Pairing an antibody with the rings and loops of a HIRAN domain

A surface that mixes aromatic rings, charged side chains and exposed loop backbone asks a binder to cover nonpolar patches while finding partners for the polar groups beside them. This is the problem posed by our target, a bacterial HIRAN domain-containing protein. All structures and effects described here are computed from predicted complexes, and none is measured.

The target sequence is: MTSIAVAGSRFRNREYLEKELEKSKIYYLTREKDNLYDEKAIKIVGETGYVIGYVPRKENYILSNLLDGGKLLYCRVTEYNLYEDCIYANVYLSYKDVIETVENSLKMVLDKSRIKLIN

The starting antibody Fv, with its heavy and light chains, is: VH: QVQLQESGPGLVKPSETLSLTCTVSGGSLRGYRWSWIRQPPGKGLEWIGYITFIGYTNYNPSLKSRVTISVDTAKNQFSLNLNSVTAADTAVYYCARTTETLVKPNEFADLMDVWGQGTPVTVSS VL: DIVMTQSPLSLPVTPGEPASMSCRSSQSLLDSNGASYLDWYLQKPGQSPQLLIYLASKRFSGVSDRFSGSGSGTNFTLKISRVEAEDVGVYYCMQNFELPATFGPGTKVDIK

A model of the two together, with the target as the first chain:
């Protein structure tokens, strides 16, 4: 099971964050290419359209390249404690995109992403 | 660049349903809120509601009983239906995109950053 | 619903001179993090609204530094340091603190 810690969630209004976490089962990873501070930034957006945080910078390289290549990424929150400012999630690649991709490239990228997320 | 374009009939009869479509080009529907806003002639702006890529909606309580917003991901479009219209529903209708971003020093900003050009709708016999 | 008011409703201006307008909300727009969820839009004649200022004081990308926003809680001000002909239009404040999002009635800026 691969997990990431959601970055920046402590700066989100807590009432809206709590509502989003209760409502959403799936979160969508969305590139923010025009982010002034991180050109590889990836937002984590809930089903109601509100951002809960970002993919940590240490995971951005592989995941941003997948998104820029047109792949669909999502995550599921596995646990959270808003009083400790922590949210953990597992990142997944859409199976439709996996079926259509070149096997070597996709397998290598998925293996790197999984290793990074576990660490 | 992301662009939004409203389309639909400019004239609707009273008691009928107003139907508009917003076509999104140059970007994905995923990860944003997609809103409808209207502006009666010579007046200010009224937020109607939004929809997300997966179909979650939130409507202005003043219109909730009459409004439906829907999304067609295959066409990269979202639509507005407003039932039982009257002359009070005469307005220019805009679609808009809302995005959120973390800005420094550490605040989330909610930005309605892209608007369609607007489409006038008249409710008249 | 949060009611937004603006003054003046009409603001005749002379190019090259400063302009100022205000916005007030019926309840505080201040969240627990100290941010005020107040945005300013400009609607030029015949155009759709465009975002100028968000979080009361932050300029949106591409917006001239002639525009500045200030205020917190319930009282907000938009200033134009030197008015240009292209600044003509209606300026709306909007709260996005809670749904439904609500707009002020607008301040119409026009050349004298």
């Amino acid at each position: 099971m691969t997990s990431i810690a959601v970055a920046g969630s402590r700066f989100r209004n807590r009432e809206y964050l709590e509502k989003e976490l209760e409502k959403s089962k799936i979160y969508y990873l969305t590139r923010e290419k025009d982010n002034l501070y991180d050109e590889k930034a990836i937002k984590i957006v809930g089903e109601t359209g509100y951002v809960i945080g970002y993919v940590p910078r240490k995971e951005n390289y592989i995941l941003s390249n997948l998104l820029d290549g047109g792949k669909l990424l999502y995550c599921r929150v596995t646990e959270y404690n808003l009083y400790e400012d922590c949210i953990y999630a597992n990142v997944y690649l859409s199976y439709k995109d996996v079926i259509e991709t070149v096997e070597n490239s996709l397998k290598m990228v998925l293996d790197k992403s999984r290793i990074k997320l576990i660490n | 660049q992301v662009q939004l374009q409203e389309s639909g009939p400019g004239l609707v009869k009273p008691s009928e349903t107003l139907s508009l479509t917003c076509t999104v080009s140059g970007g994905s529907l995923r990860g944003y809120r997609w809103s409808w806003i209207r502006q009666p002639p010579g007046k200010g702006l009224e937020w109607i509601g939004y929809i997300t890529f997966i179909g979650y909606t939130n409507y202005n309580p003043s219109l909730k009983s009459r409004v439906t917003i829907s999304v067609d991901t295959a066409k990269n479009q979202f639509s507005l239906n407003l039932n039982s219209v009257t002359a009070a529903d005469t307005a220019v209708y805009y679609c808009a995109r809302t995005t959120e971003t973390l800005v420094k020093p550490n605040e989330f900003a909610d930005l309605m950053d892209v608007w369609g050009q607007g489409t006038p709708v008249t409710v008249s016999s | 619903d949060i009611v937004m008011t603006q003054s003046p409703l009409s603001l005749p201006v002379t190019p090259g001179e400063p302009a100022s307008m205000s916005c007030r909300s019926s309840q505080s727009l201040l969240d627990s993090n100290g941010a005020s969820y107040l945005d300013w839009y400009l609607q030029k004649p015949g155009q759709s609204p465009q975002l100028l200022i968000y979080l009361a004081s932050k300029r949106f990308s591409g917006v001239s530094d002639r525009f500045s926003g200030s205020g917190s809680g319930t009282n907000f001000t938009l200033k134009i340091s030197r008015v240009e002909a292209e600044d003509v239009g209606v300026y709306y404040c909007m709260q996005n603190f809670e749904l439904p999002a609500t707009f002020g009635p607008g301040t119409k800026v026009d050349i004298k």

Numbering runs sequentially along each chain. Each step is compared with the parent sequence, the best design up to that point.

We begin with heavy Y50F and T101H. Heavy Y50, in CDR-H2, hydrogen bonds to the backbone of target T48, and heavy T101, in CDR-H3, to target E32 and Y54. Predicted affinity is far lower, and the pair is dropped. The complex cannot be modelled reliably, so its contacts are unknown. Both substitutions remove a bonding hydroxyl, and either could be responsible.

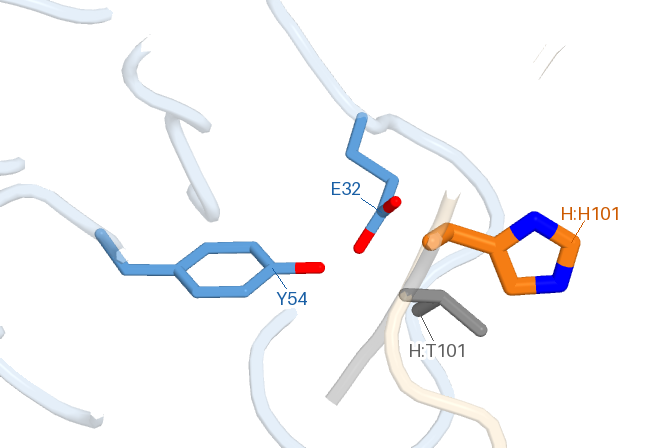
Heavy T101H beside target E32 and Y54, with the old side chain gray, the new one orange and target residues blue. In every panel, a dashed line is a polar contact in that particular model; some don't hold up in repeat predictions, and the text doesn't count them.

The next step combines heavy R30I and K104R. In CDR-H1, R30 rests against target L72, while K104 in CDR-H3 lies on target Y37. The pair is predicted to be helpful and enters the parent sequence. Heavy I30 packs on target Y28, with its backbone bonding to target T30, and R104 stays on Y37. A nonpolar side chain plausibly suits the tyrosine ring, though the gain cannot be assigned to either substitution.

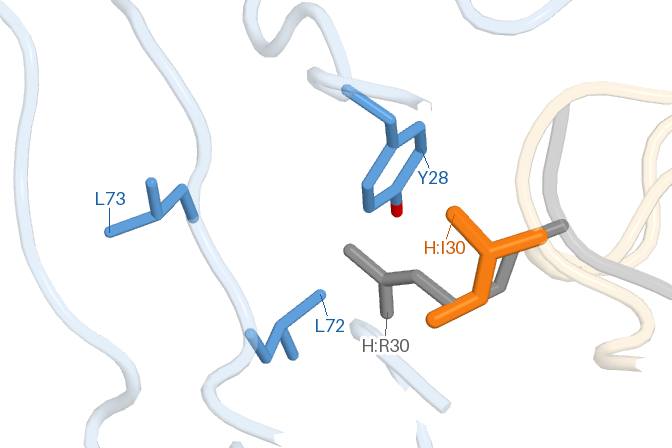
Heavy R30I with target Y28, L72 and L73.

Heavy T99, in CDR-H3, hydrogen bonds to target K43. We try T99N along with heavy R104K, which restores the lysine facing target Y37. Predicted affinity is higher, and both are kept. N99 retains the bond, K104 only grazes Y37, and packing is lost between heavy R33 and target Y50 and between heavy F108 and target F11. An amide oxygen is a good partner for lysine, but these contacts do not explain the gain.

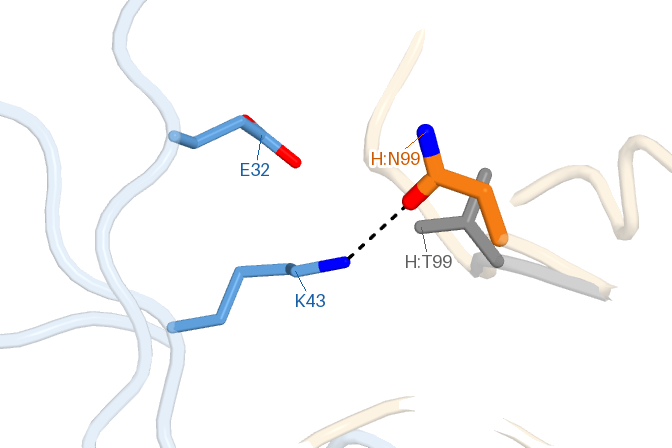
Heavy T99N near target E32 and K43.

Heavy E100N alters a well-connected CDR-H3 residue. The glutamate forms a salt bridge with target R12, bonds through its backbone to target K43, and both packs on target V51 and bonds to its backbone. Predicted affinity is about the same, so E100 stays. Asparagine replaces the salt bridge with a hydrogen bond and keeps the rest, suggesting that the charge is dispensable. Elsewhere, heavy R33 switches its backbone partner from target G49 to T48, heavy F108 regains target F11, and light D31 bonds to target N13.

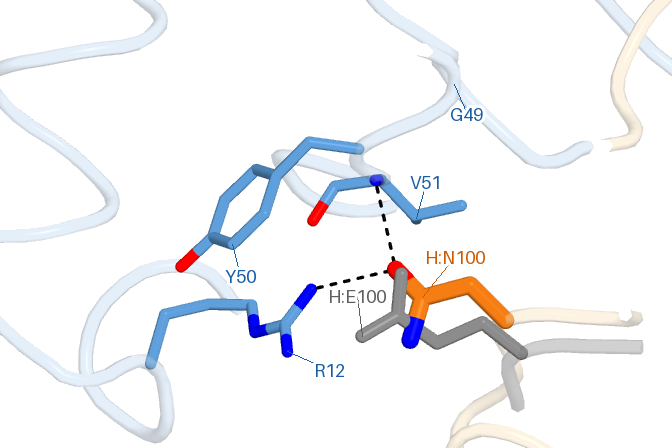
Heavy E100N with target R12, G49, Y50 and V51.

In CDR-H2, heavy T52 bonds to the backbone of target E47 and packs on target T48. The substitution T52N is predicted to be very harmful and is discarded. Asparagine makes neither contact and lies against target G49, while heavy R33 loses its bond to G49 and heavy I30 leaves target Y28. Being polar is apparently not enough here, as the loop seems to need threonine's short reach.

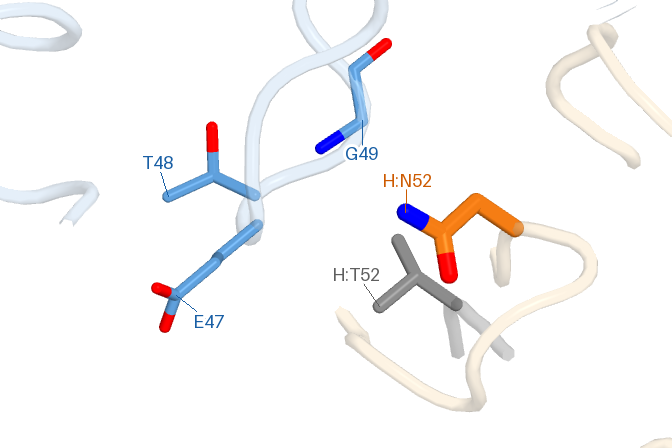
Heavy T52N beside target E47, T48 and G49.

Next come heavy F53Y and F108W. F53 in CDR-H2 packs on target Y28, and F108 in CDR-H3 on target R12, V51 and Y54. Predicted affinity is lower, leaving the parent sequence unchanged. Heavy Y53 only brushes Y28, whereas W108 adds target F11 and G53 to its neighbours, and heavy R33 regains target Y50. Either the weakened ring contact or the bulk of tryptophan could outweigh this extra packing.

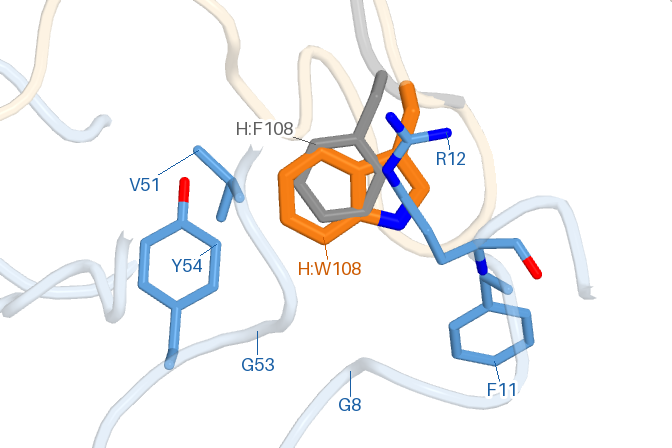
Heavy F108W among target G8, F11, R12, V51, G53 and Y54.

Heavy R33H and T52Y both face the target loop from E47 to G49. R33, in CDR-H1, packs on G49 and bonds to its backbone, while T52 holds E47 and T48. With both substituted, predicted affinity is far lower, and neither is retained. No dependable binding arrangement emerges. Histidine may be too short to replace arginine, or tyrosine too large to replace threonine.

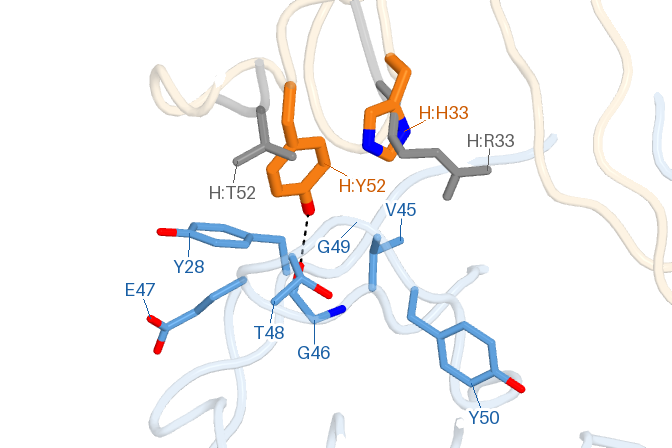
Heavy T52Y and R33H with target Y28 and the stretch from V45 to Y50.

On the light chain, we try F97I in CDR-L3, where the phenylalanine makes only glancing contact with target Y16. It is predicted to be harmless but brings no gain, so F97 remains. Isoleucine touches Y16 just as lightly, and the ring probably contributes little.

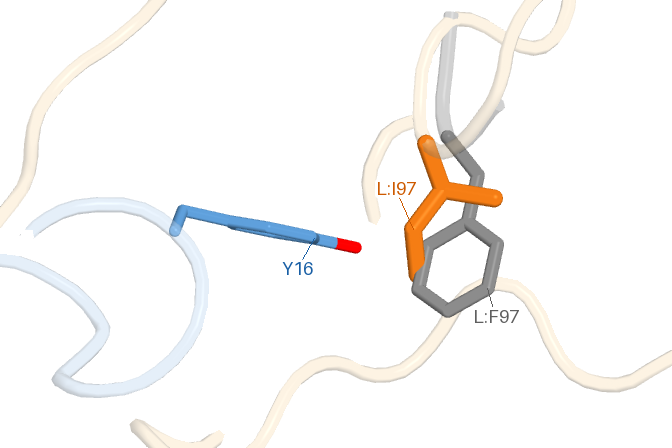
Light F97I next to target Y16.

Heavy E100Q returns to the glutamate that contacts target R12, K43 and V51. Predicted affinity is higher, and Q100 joins the parent sequence. Glutamine hydrogen bonds to R12 and preserves the other contacts. Heavy R33 trades its bond to target G49 for bonds to the backbone and side chain of target T48, and heavy F108 regains target F11. Asparagine makes much the same contacts without a gain, so the benefit may come from keeping glutamate's length while shedding a charge that is costly to bury.

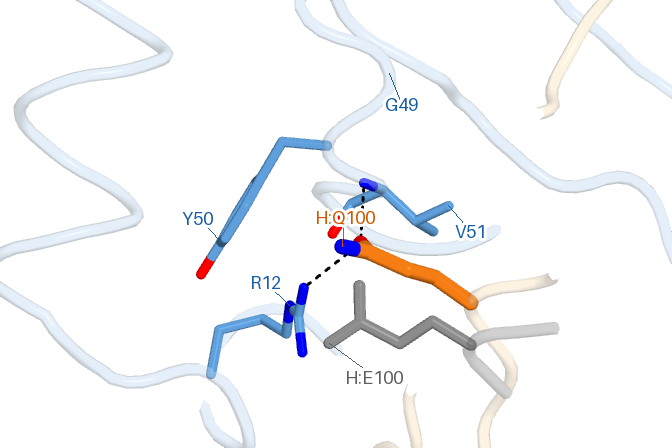
Heavy E100Q with target R12, G49, Y50 and V51.

We now pair heavy T52R, at the threonine holding target E47 and T48, with heavy F108W, at the ring lying on target F11, R12, V51 and Y54. The combination is predicted to be very harmful and is set aside. The antibody shifts on the target. Heavy R52 bonds to the T48 backbone, W108 also reaches target G8 and G53, and heavy R97 forms a salt bridge with target D34, but heavy R33 loses both T48 and G49. The larger side chains probably gain their contacts by displacing a better fit.

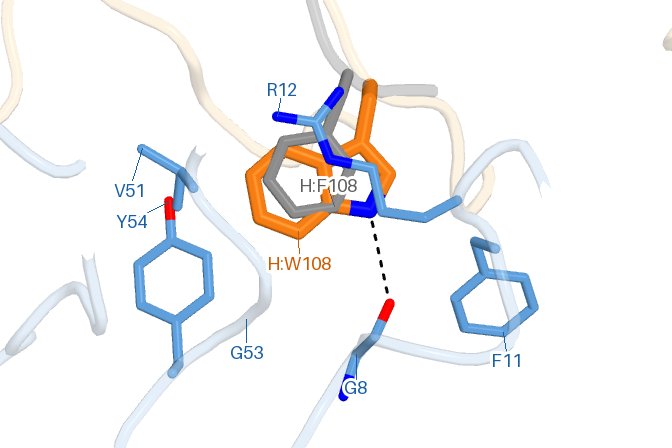
Heavy F108W with target G8, F11, R12, V51, G53 and Y54.

Heavy F108Q puts an amide in place of that same ring. Predicted affinity is lower, so phenylalanine stays. Glutamine bonds to target R12 and packs on it, but gives up F11, V51 and Y54, and heavy R33 loses its bond to the target T48 side chain. New packing appears elsewhere, including heavy P105 on F11, yet it seems not to replace the nonpolar cover the ring provides.

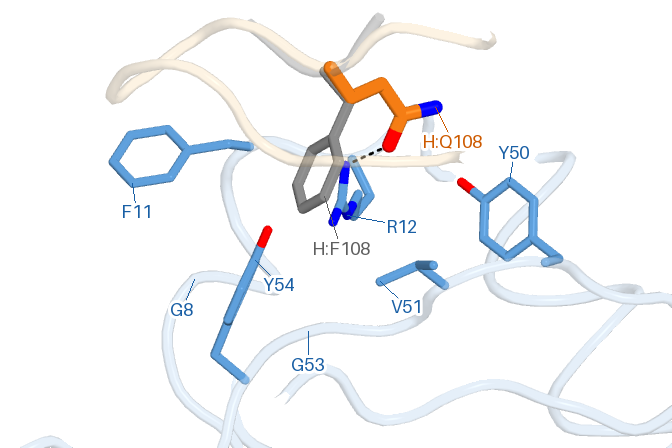
Heavy F108Q amid target G8, F11, R12, Y50, V51, G53 and Y54.

The following step is heavy I30V with P105T. I30 packs on target Y28, and P105 in CDR-H3 has no lasting target contact. Predicted affinity hardly changes, and the parent sequence stands. Heavy V30 still meets Y28 and bonds through its backbone to target T30, while T105 also lacks a steady partner. Either branched nonpolar residue appears adequate against Y28.

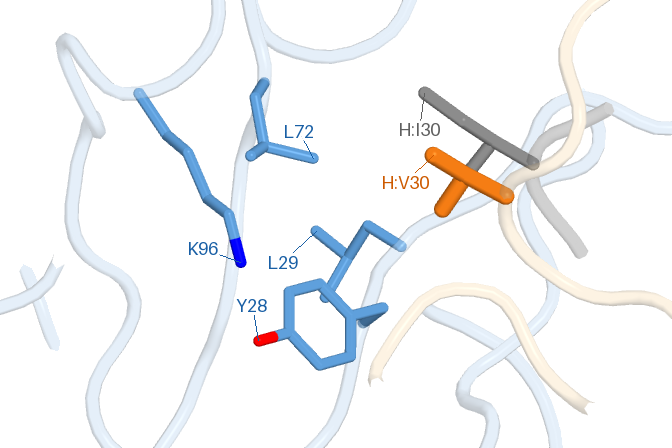
Heavy I30V with target Y28, L29, L72 and K96.

Heavy G31N adds a side chain in CDR-H1, where glycine skims target T30, K43 and V45. It comes with heavy T101V, at the threonine bonded to target E32 and Y54. Together they are predicted to be very harmful and are not kept. N31 bonds to T30 and packs on T30 and V45, while V101 merely rests against E32. Valine has threonine's shape without its hydroxyl, which may leave the carboxylate covered but unpartnered. Crowding at heavy position 31 could also contribute.

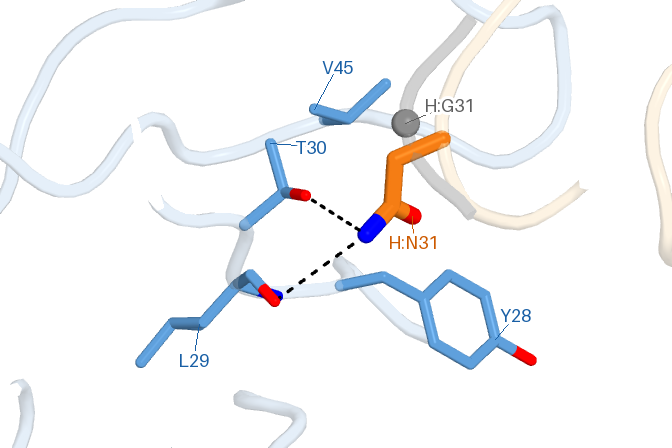
Heavy G31N near target Y28, L29, T30 and V45.

Heavy Y50N shortens the residue bonded to the backbone of target T48. Predicted affinity falls steeply, and tyrosine is retained. Asparagine makes no persistent target contact, and heavy Y56 changes from packing on target K23 to hydrogen bonding with it. The likely requirement is a hydroxyl held at the full length of the ring.

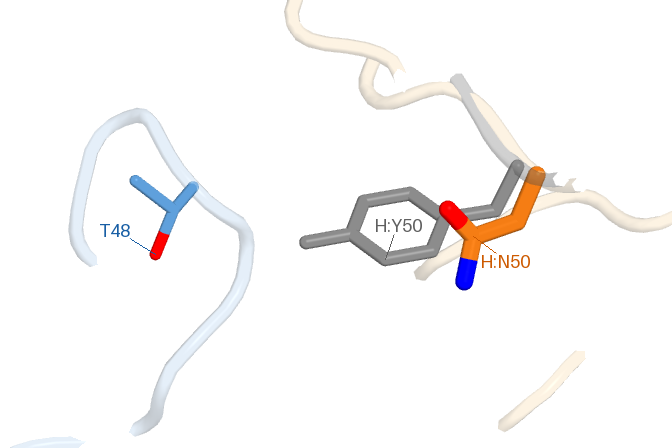
Heavy Y50N and target T48.

We then combine heavy G31T, at the glycine near target T30, K43 and V45, with heavy N106F, at a CDR-H3 residue lying on target F11. Predicted affinity is lower, and the pair is dropped. Heavy T31 bonds to target T30 and packs on it and V45, while F106 stays on F11. These contacts do not account for the loss, though glycine's small size or backbone freedom may matter.

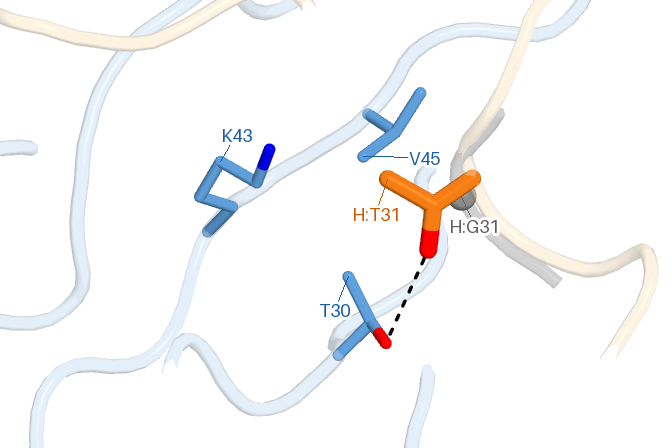
Heavy G31T with target T30, K43 and V45.

Heavy Y50W and T101V replace the residues that bond to the target T48 backbone and to target E32 and Y54, respectively. This step is predicted to be very harmful, so the parent sequence is kept. W50 scarcely reaches T48, and V101 packs on E32 without bonding. Hydrogen bonds also vanish from heavy R33 to the T48 side chain, light D31 to target N13 and light F97 to target Y16. Losing the hydroxyls is a plausible cause, though their shares cannot be separated.

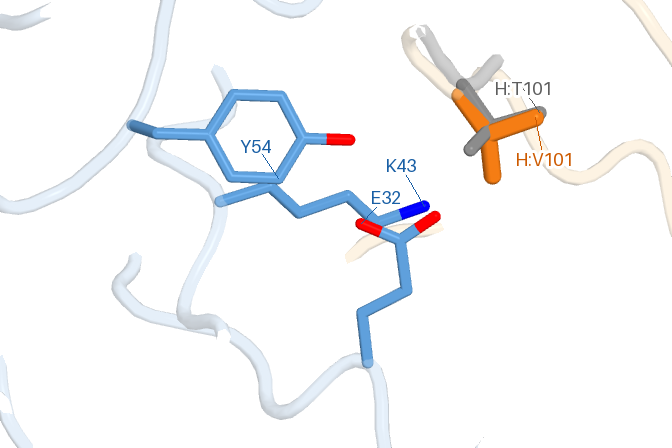
Heavy T101V with target E32, K43 and Y54.

The best design carries heavy R30I, T99N and E100Q. Its predicted affinity is far higher than that of the start, and its interface is modelled with confidence.

Its sequence is: VH: QVQLQESGPGLVKPSETLSLTCTVSGGSLIGYRWSWIRQPPGKGLEWIGYITFIGYTNYNPSLKSRVTISVDTAKNQFSLNLNSVTAADTAVYYCARTNQTLVKPNEFADLMDVWGQGTPVTVSS VL: DIVMTQSPLSLPVTPGEPASMSCRSSQSLLDSNGASYLDWYLQKPGQSPQLLIYLASKRFSGVSDRFSGSGSGTNFTLKISRVEAEDVGVYYCMQNFELPATFGPGTKVDIK

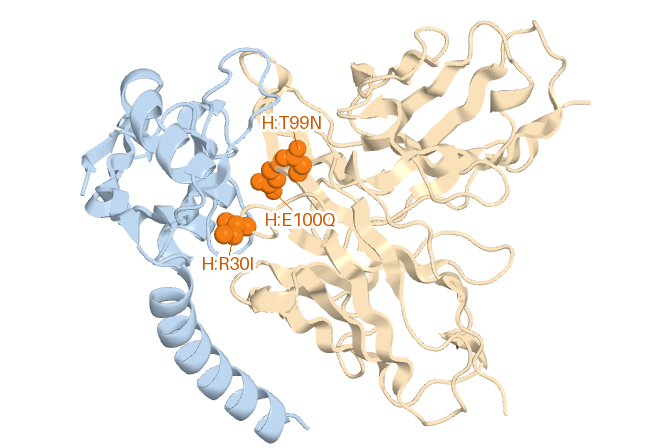
The whole final complex, with the target pale blue, the binder pale orange and side chains that differ from the start as orange spheres.

Against this target, the predictions favor precisely placed polar groups around the E47 to G49 loop: tyrosine at heavy 50 and threonine at heavy 52, supported by heavy R33. In CDR-H3 they favor glutamine at heavy 100 facing target R12, and phenylalanine at heavy 108 on the patch around target F11, V51 and Y54, which heavy L102 also covers. With less certainty, because these positions change only in pairs, they favor a branched nonpolar residue at heavy 30 against target Y28, glycine at heavy 31, asparagine at heavy 99 for target K43, and threonine at heavy 101 for target E32 and Y54. The light chain adds contacts to target N13 and Y16, with some freedom at light 97.

The predictions argue against removing the hydroxyls at heavy 50 and 101, enlarging heavy 31 or 52, and making heavy 108 polar or bulkier. Added contacts alone are a poor guide here, since several designs gain them while predicted affinity falls.